Scientist: The target is a HEAT repeat domain-containing protein from Lachnoclostridium: MKVQRKEGLSMFGIGGSTEEKMQHLVRKKQWEKLRGKYLYSDANTRICLAKACGDSKSDESVNLLLAILEGNEEEVQIAALSALGKVGTDHVTSTLHLLLEKVPSENSKLRDAVLNSLNQIRNR

The starting minibinder is: HLTPEEKEEILRILKDAFDALQAISQQYVKESDPIEDEQDAMIDAGSPDAEEAARIDAEITAVEDKHAQRLTALQRAINAVLDQ

Predicted complex (target, then binder):
């Protein structure tokens, strides 16, 4: 630990990362704040948002994950699908089956993510 | 009945609207994060003065309300375009 840090003392030991802020907001059930701050963010931030939503089993978490899944960036979709496997209910199964029909057969990465999510929902 | 030109213009408007949504969200984070960090630091330091805690909470609420209004207004504009 260095002695001279610019605002290090005020930030030292305090969760300042976007991921930690998201997790805090999920625990507080601040869904409108999460949506307003992060749903229209860059891809890496939306991946973090998807992971944080996967820590809360609620309709609001599932709805936010479905909104994230509507994007067309594959890595974001995979993160949302992984989280939906953790927290999704039968309500999302038809949506995931429709997505599976649209994914090209050569895109095994995205197809596997959908299938894994469906399996996790079924086995819960 | 939409012509190809009308469809292209609607898509351009929607893209600009989504870019604006992203800009609003970025500004919301930029404005709120320092105030929220200050609030967390006060809580971690112990029992904050009640007047100071209320002032900081009011600042956070004002930022939240401002950006919620901006997002809602933009979403309404998007929906109006889609309903044409």
């Amino acid at each position: 630990m260095k002695v001279q840090r610019k605002e290090g003392l005020s930030m030292f030991g305090i969760g300042g990362s976007t991921e930690e802020k998201m997790q805090h907001l999920v625990r507080k059930k601040q869904w409108e704040k999460l949506r307003g701050k992060y749903l229209y963010s860059d891809a890496n931030t939306r991946i973090c948002l998807a992971k944080a939503c996967g820590d809360s089993k609620s309709d609001e978490s599932v709805n936010l994950l479905l909104a994230i899944l509507e994007g067309n960036e594959e890595e974001v979709q995979i993160a949302a699908l992984s989280a939906l496997g953790k927290v999704g209910t039968d309500h999302v199964t038809s949506t995931l089956h429709l997505l599976l029909e649209k994914v090209p057969s050569e895109n095994s990465k995205l197809r596997d993510a959908v299938l894994n999510s469906l399996n996790q929902i079924r086995n819960r | 009945h939409l012509t190809p030109e009308e469809k292209e213009e609607i898509l351009r408007i929607l893209k600009d609207a989504f870019d604006a949504l992203q800009a609003i969200s970025q500004q919301y984070v930029k404005e709120s994060d320092p105030i929220e960090d200050e609030q967390d630091a006060m809580i971690d330091a112990g029992s904050p003065d009640a007047e100071e805690a209320a002032r900081i909470d009011a600042e956070i609420t004002a930022v939240e309300d401002k950006h919620a209004q901006r997002l809602t207004a933009l979403q309404r504009a998007i929906n109006a375009v889609l309903d044409q």

Colleague: All structures and binding effects here are model predictions, not experimental findings.

Scientist: Does the binder variant with E to Q at position 64 hold on to the target more tightly?

Colleague: The prediction is yes. On the binder's second helix, E64 rests against target K33 and forms a salt bridge with it. Neutral glutamine keeps the packing without the bridge, so that charge pair appears dispensable. This variant becomes the parent.

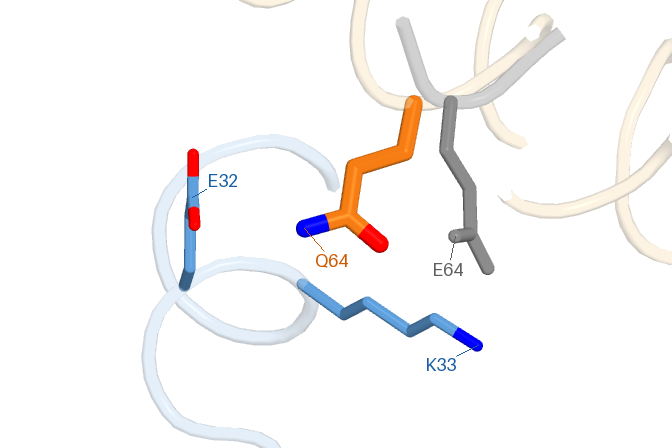
E to Q at position 64, with the old side chain gray, the new one orange, and target E32 and K33 blue. Only one of the repeated predictions is pictured each time, with dashes for its possible hydrogen bonds; the text goes by what most predictions agree on, which may be fewer bonds.

Scientist: In what direction, if any, would L to I at position 21 move binding?

Colleague: Sharply downward, as modelled. Both side chains reach target Y40 from the first helix, but the binder shifts and its L71 loses contact with target G36. Isoleucine branches closer to the backbone, which may fit poorly here. L21 stays.

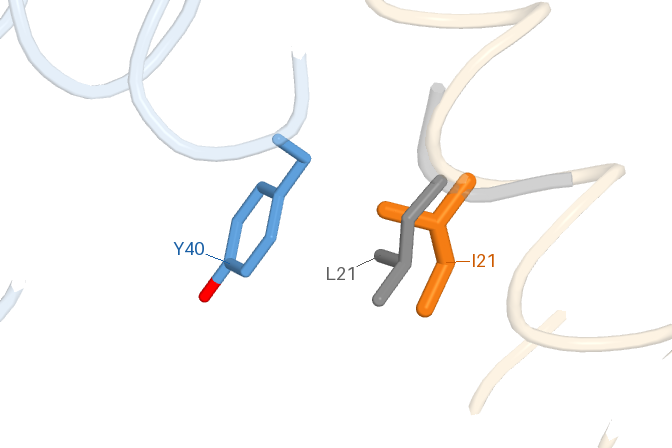
L to I at position 21, beside target Y40.

Scientist: So if I introduce I to E at position 24, does binding go down?

Colleague: No, predicted binding goes up. Neither residue at this first-helix position touches the target consistently, so the contacts don't explain why trading a hydrophobic side chain for an acid helps. E24 joins Q64 in the parent.

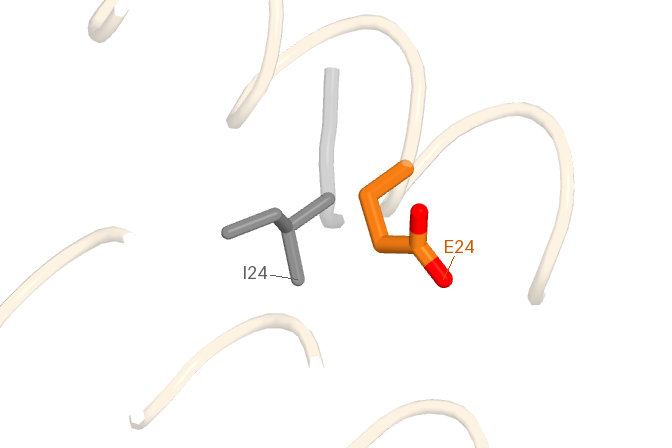
I to E at position 24, with no target residue close enough to draw.

Scientist: Does S to H at position 25 push affinity up or down?

Colleague: Far down, in the prediction. The binder's S25 hydrogen-bonds to the backbone of target G36, and with histidine the binder cannot be placed reliably. A small hydroxyl probably fits this close approach where a ring cannot. The parent keeps S25.

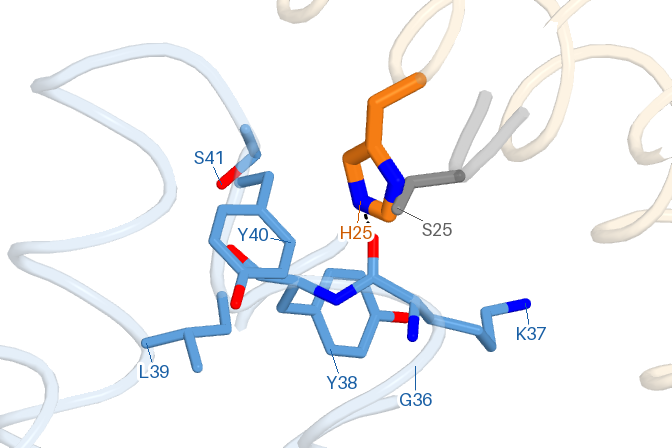
S to H at position 25, with target residues G36 through S41.

Scientist: Is E to W at position 36 likely to hurt the interaction?

Colleague: Yes, it is expected to hurt badly. Binder E36 forms salt bridges with target K33 and K37, while the tryptophan variant has no convincing docked arrangement. Lost charge, added bulk or both could be responsible. E36 remains.

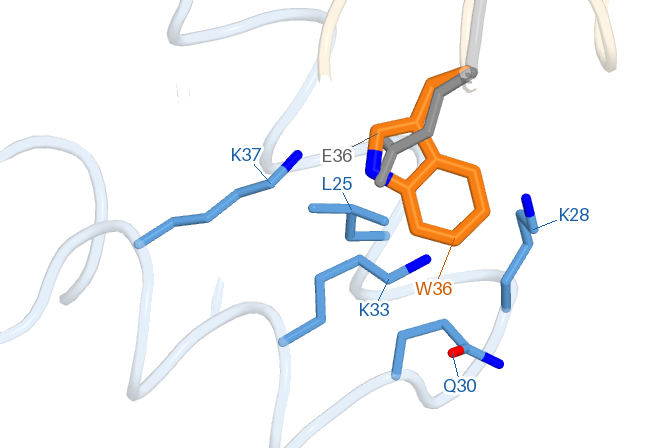
E to W at position 36, overlaid on the parent complex near target K28, K33 and K37.

Scientist: True or false: E to L at position 38 makes it a weaker binder.

Colleague: False; its computed binding barely shifts. This first-helix position makes no lasting target contact as either an acid or a hydrophobic leucine. The parent is unchanged.

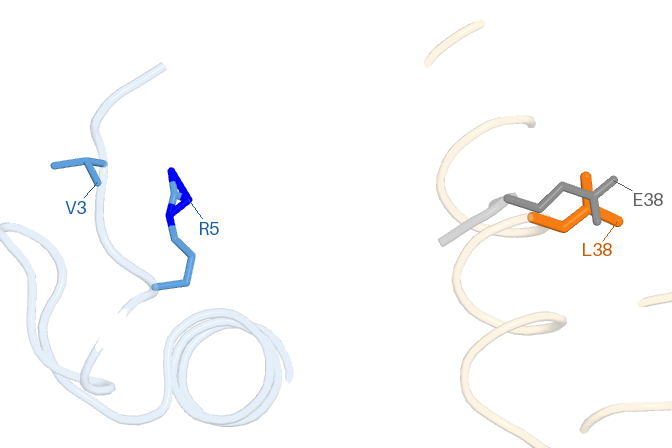
E to L at position 38, with target V3 and R5.

Scientist: Does the variant with Q to K at position 64 grip more tightly?

Colleague: Seemingly not; its predicted grip stays similar. In the parent, Q64 only grazes target E32 and K33, whereas lysine forms a salt bridge with E32. Since glutamine and lysine fare alike, removing the original negative charge near E32 may matter more than making a bridge. Q64 stays.

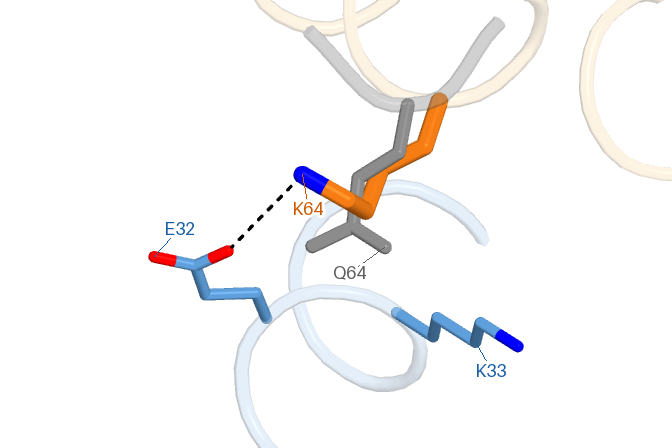
Q to K at position 64, beside target E32 and K33.

Scientist: Which way, if any, would E to I at position 38 move binding?

Colleague: Upward, according to the model. I38 has no persistent target contact, just like E38, but the binder repositions and its D40 gains a salt bridge with target K28. The benefit may therefore be indirect, though the contacts don't reveal why isoleucine achieves it and leucine doesn't. The parent now carries I38 too.

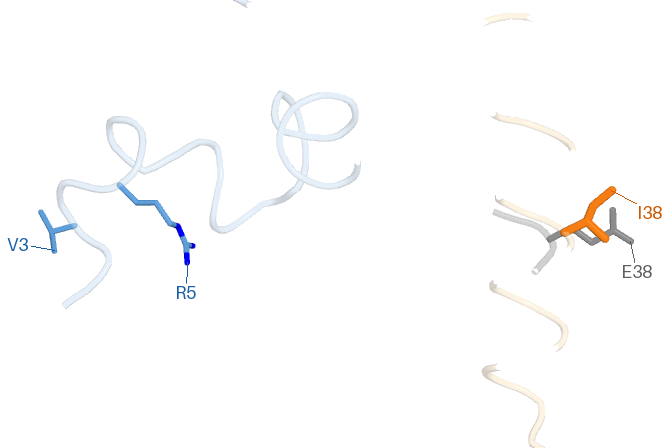
E to I at position 38, with target V3 and R5.

Scientist: If I introduce D to A at position 33, does binding go down?

Colleague: Yes, predicted binding drops steeply. Binder D33 lies against target K21 and pairs its charge with target K37. Alanine's methyl group cannot form that salt bridge, which may be why the binder's placement becomes uncertain. D33 is kept.

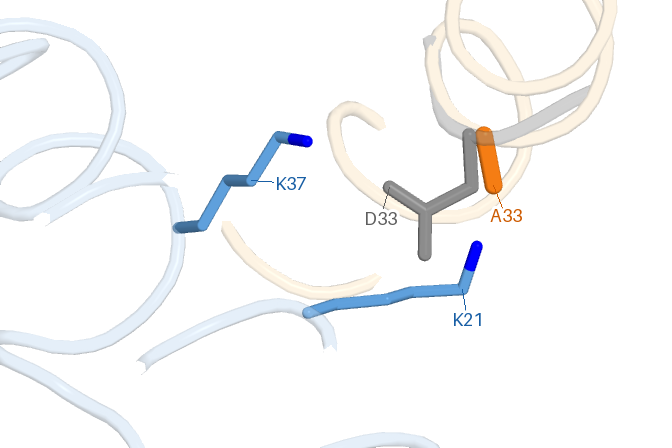
D to A at position 33, overlaid on the parent complex with target K21 and K37.

Scientist: On this parent, would you say S to H at position 25 pushes affinity up or down?

Colleague: Down again, by a large predicted margin. Serine still bonds to the backbone of target G36, and histidine again leaves no dependable fit. The mutation at binder position 38 apparently makes no room for the ring, so S25 stays.

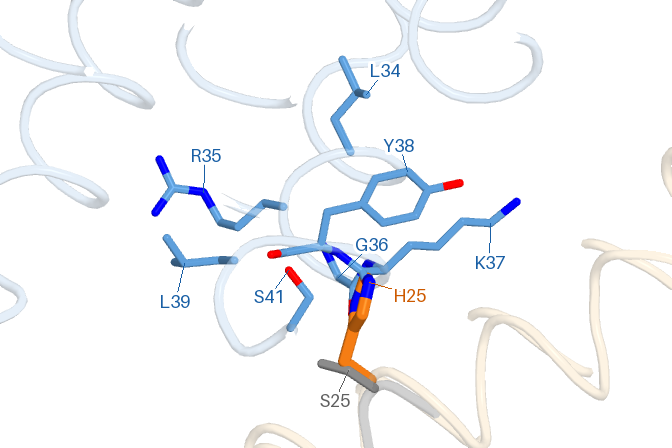
S to H at position 25, overlaid on the parent complex near target G36, K37 and Y38.

Scientist: Could you tell me whether Q to D at position 22 is likely to hurt the interaction?

Colleague: Yes, the model suggests severe harm. The parent's Q22 lies against target Y40 and hydrogen-bonds to the backbone of Y40 and S41. Aspartate merely touches S41; it is shorter and lacks the amide's hydrogen-bond donor, which plausibly costs those bonds. Binder S32 gains a hydrogen bond to target K37, and binder D40 meets target H24, without making up the loss. Q22 remains.

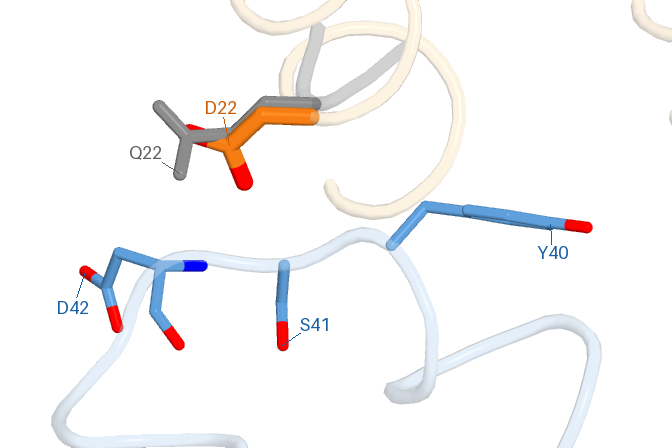
Q to D at position 22, with the parent overlaid on the variant complex near target Y40, S41 and D42.

Scientist: True or false: D to E at position 40 weakens binding.

Colleague: False; modelled binding hardly changes. The longer acid gives up the salt bridge with target K28 and instead packs against and hydrogen-bonds to target H24. That looks like an even trade, and the parent keeps D40.

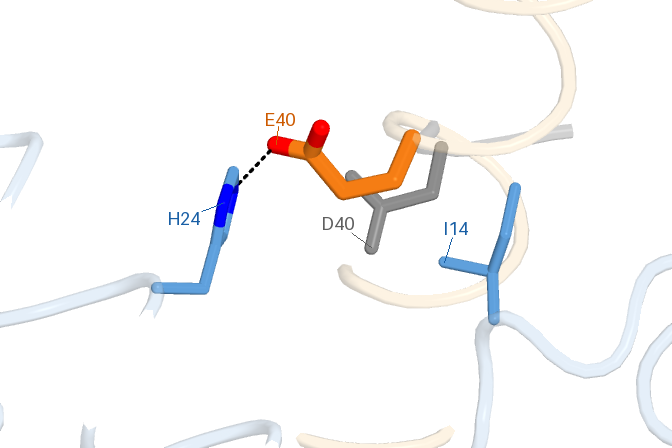
D to E at position 40, with the parent overlaid on the variant complex near target I14 and H24.

Scientist: Does the variant with E to D at position 36 hold on more tightly?

Colleague: Seemingly not; the computed grip is similar. Aspartate loses the packing against target K33 but keeps the salt bridges to K33 and K37. Binder S32 also gains a hydrogen bond to target K37, and binder D40 a contact with target H24. Charge seems to count for more than length here. E36 stays.

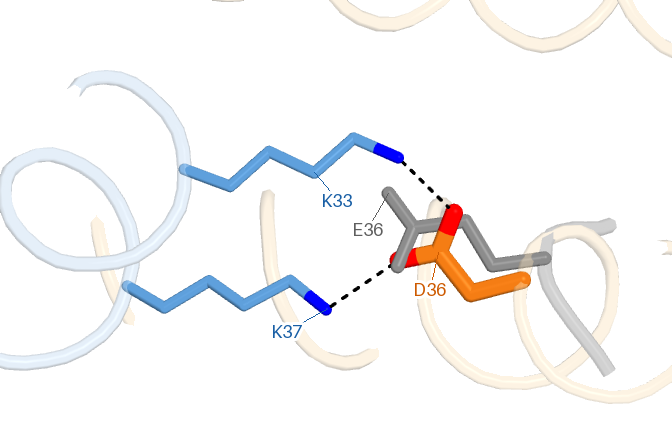
E to D at position 36, with target K33 and K37.

Scientist: In what direction would L to I at position 21 move binding on the present parent?

Colleague: A long way downward, the model again predicts. Isoleucine still touches target Y40, but the binder moves, and Y40 loses both its packing with binder F18 and its backbone hydrogen bond with binder Q22. New contacts from binder Q22 to target S41 and binder S32 to target K37 don't compensate. L21 is retained.

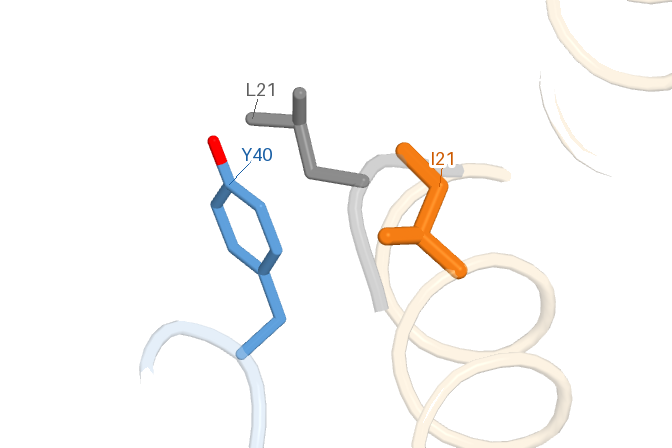
L to I at position 21, next to target Y40.

Scientist: So if I introduce D to G at position 33, does binding fall?

Colleague: Yes, it is predicted to fall heavily. Glycine loses the contacts with target K21 and K37, and the binder settles differently. Its S25, Q64 and L71 gain contacts with target K37, K33 and G36, respectively, but its F18 and E36 stop packing against target Y40 and K33, and its Q22 loses the bond to target S41. As with alanine, the missing carboxylate is the likely cause, and glycine may also loosen the helix. D33 stays.

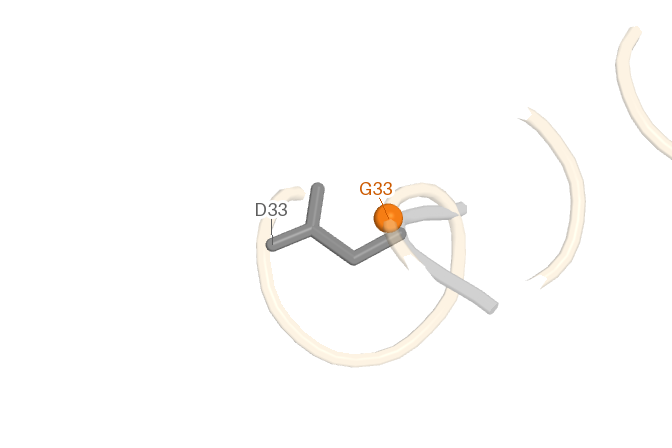
D to G at position 33, with the parent overlaid on the variant complex and no target residue near enough to draw.

Scientist: What is your view on whether L to M at position 21 pushes affinity up or down?

Colleague: Neither direction, in the prediction. Methionine lies against target Y40 as leucine does. Both lack isoleucine's branch next to the backbone, which supports the idea that shape matters here. The parent keeps L21.

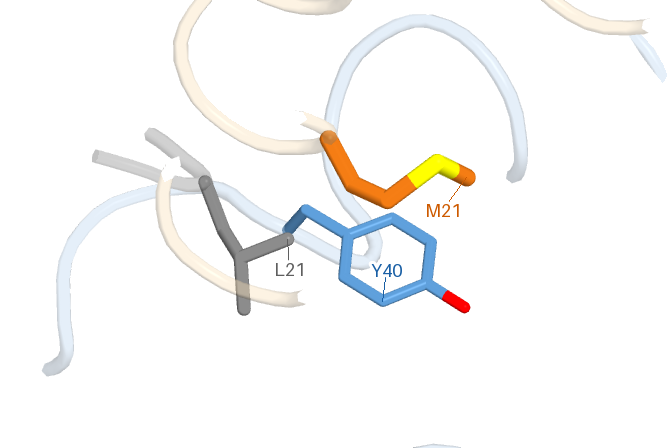
L to M at position 21, beside target Y40.

Scientist: Is E to M at position 36 likely to harm the interaction?

Colleague: Yes, the expected harm is large. Methionine cannot form glutamate's salt bridges with target K33 and K37, and no trustworthy bound structure emerges. With tryptophan also poor and aspartate tolerated, lost negative charge is the simplest explanation. E36 remains.

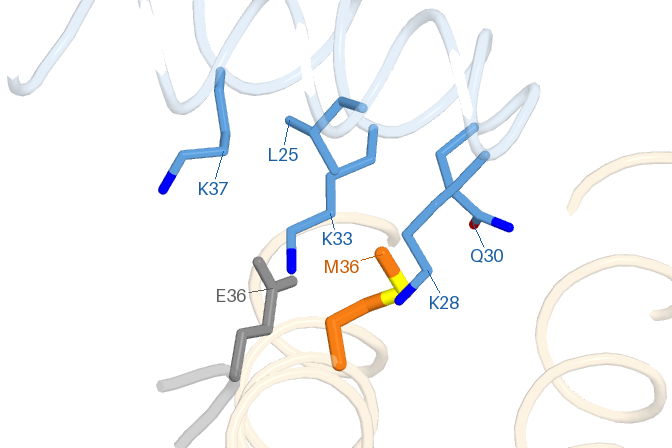
E to M at position 36, near target K28, K33 and K37.

Scientist: Which design comes out best overall?

Colleague: The one combining E to Q at position 64, I to E at position 24 and E to I at position 38. It is predicted to be far better than the start, with a confidently modelled interface: HLTPEEKEEILRILKDAFDALQAESQQYVKESDPIEDIQDAMIDAGSPDAEEAARIDAEITAVQDKHAQRLTALQRAINAVLDQ

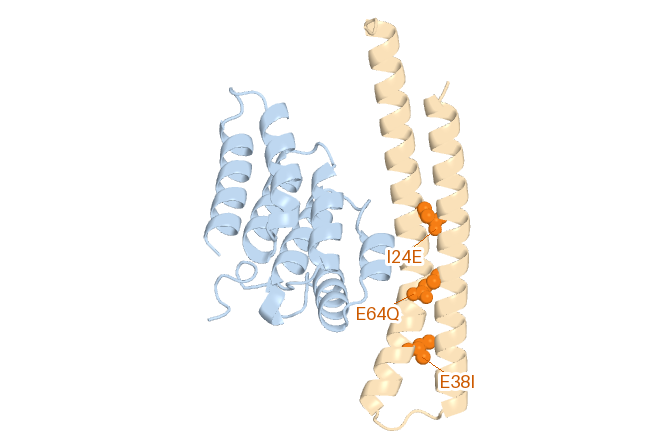
The final complex, with the target pale blue, the binder pale orange and side chains that differ from the start as orange spheres.

Scientist: What does this target want from a binder?

Colleague: The predictions favor a first helix that meets the target's lysines with acids: D33 pairs with target K37, E36 with K33 and K37, D37 with K21, and D40 with K28. Either acid serves at binder positions 36 and 40.

Around the target's loop residue Y40, they favor leucine or methionine at binder position 21 and glutamine at 22 for backbone hydrogen bonds, with a small serine at 25 bonding to target G36. Binder F18, Y28 and V29 add packing, though no variant tests them or D37. Outside the main contacts, they favor E24, I38, and glutamine or lysine at 64.

They argue against removing the acid at binder position 33 or 36, and against isoleucine at 21, aspartate at 22 or histidine at 25.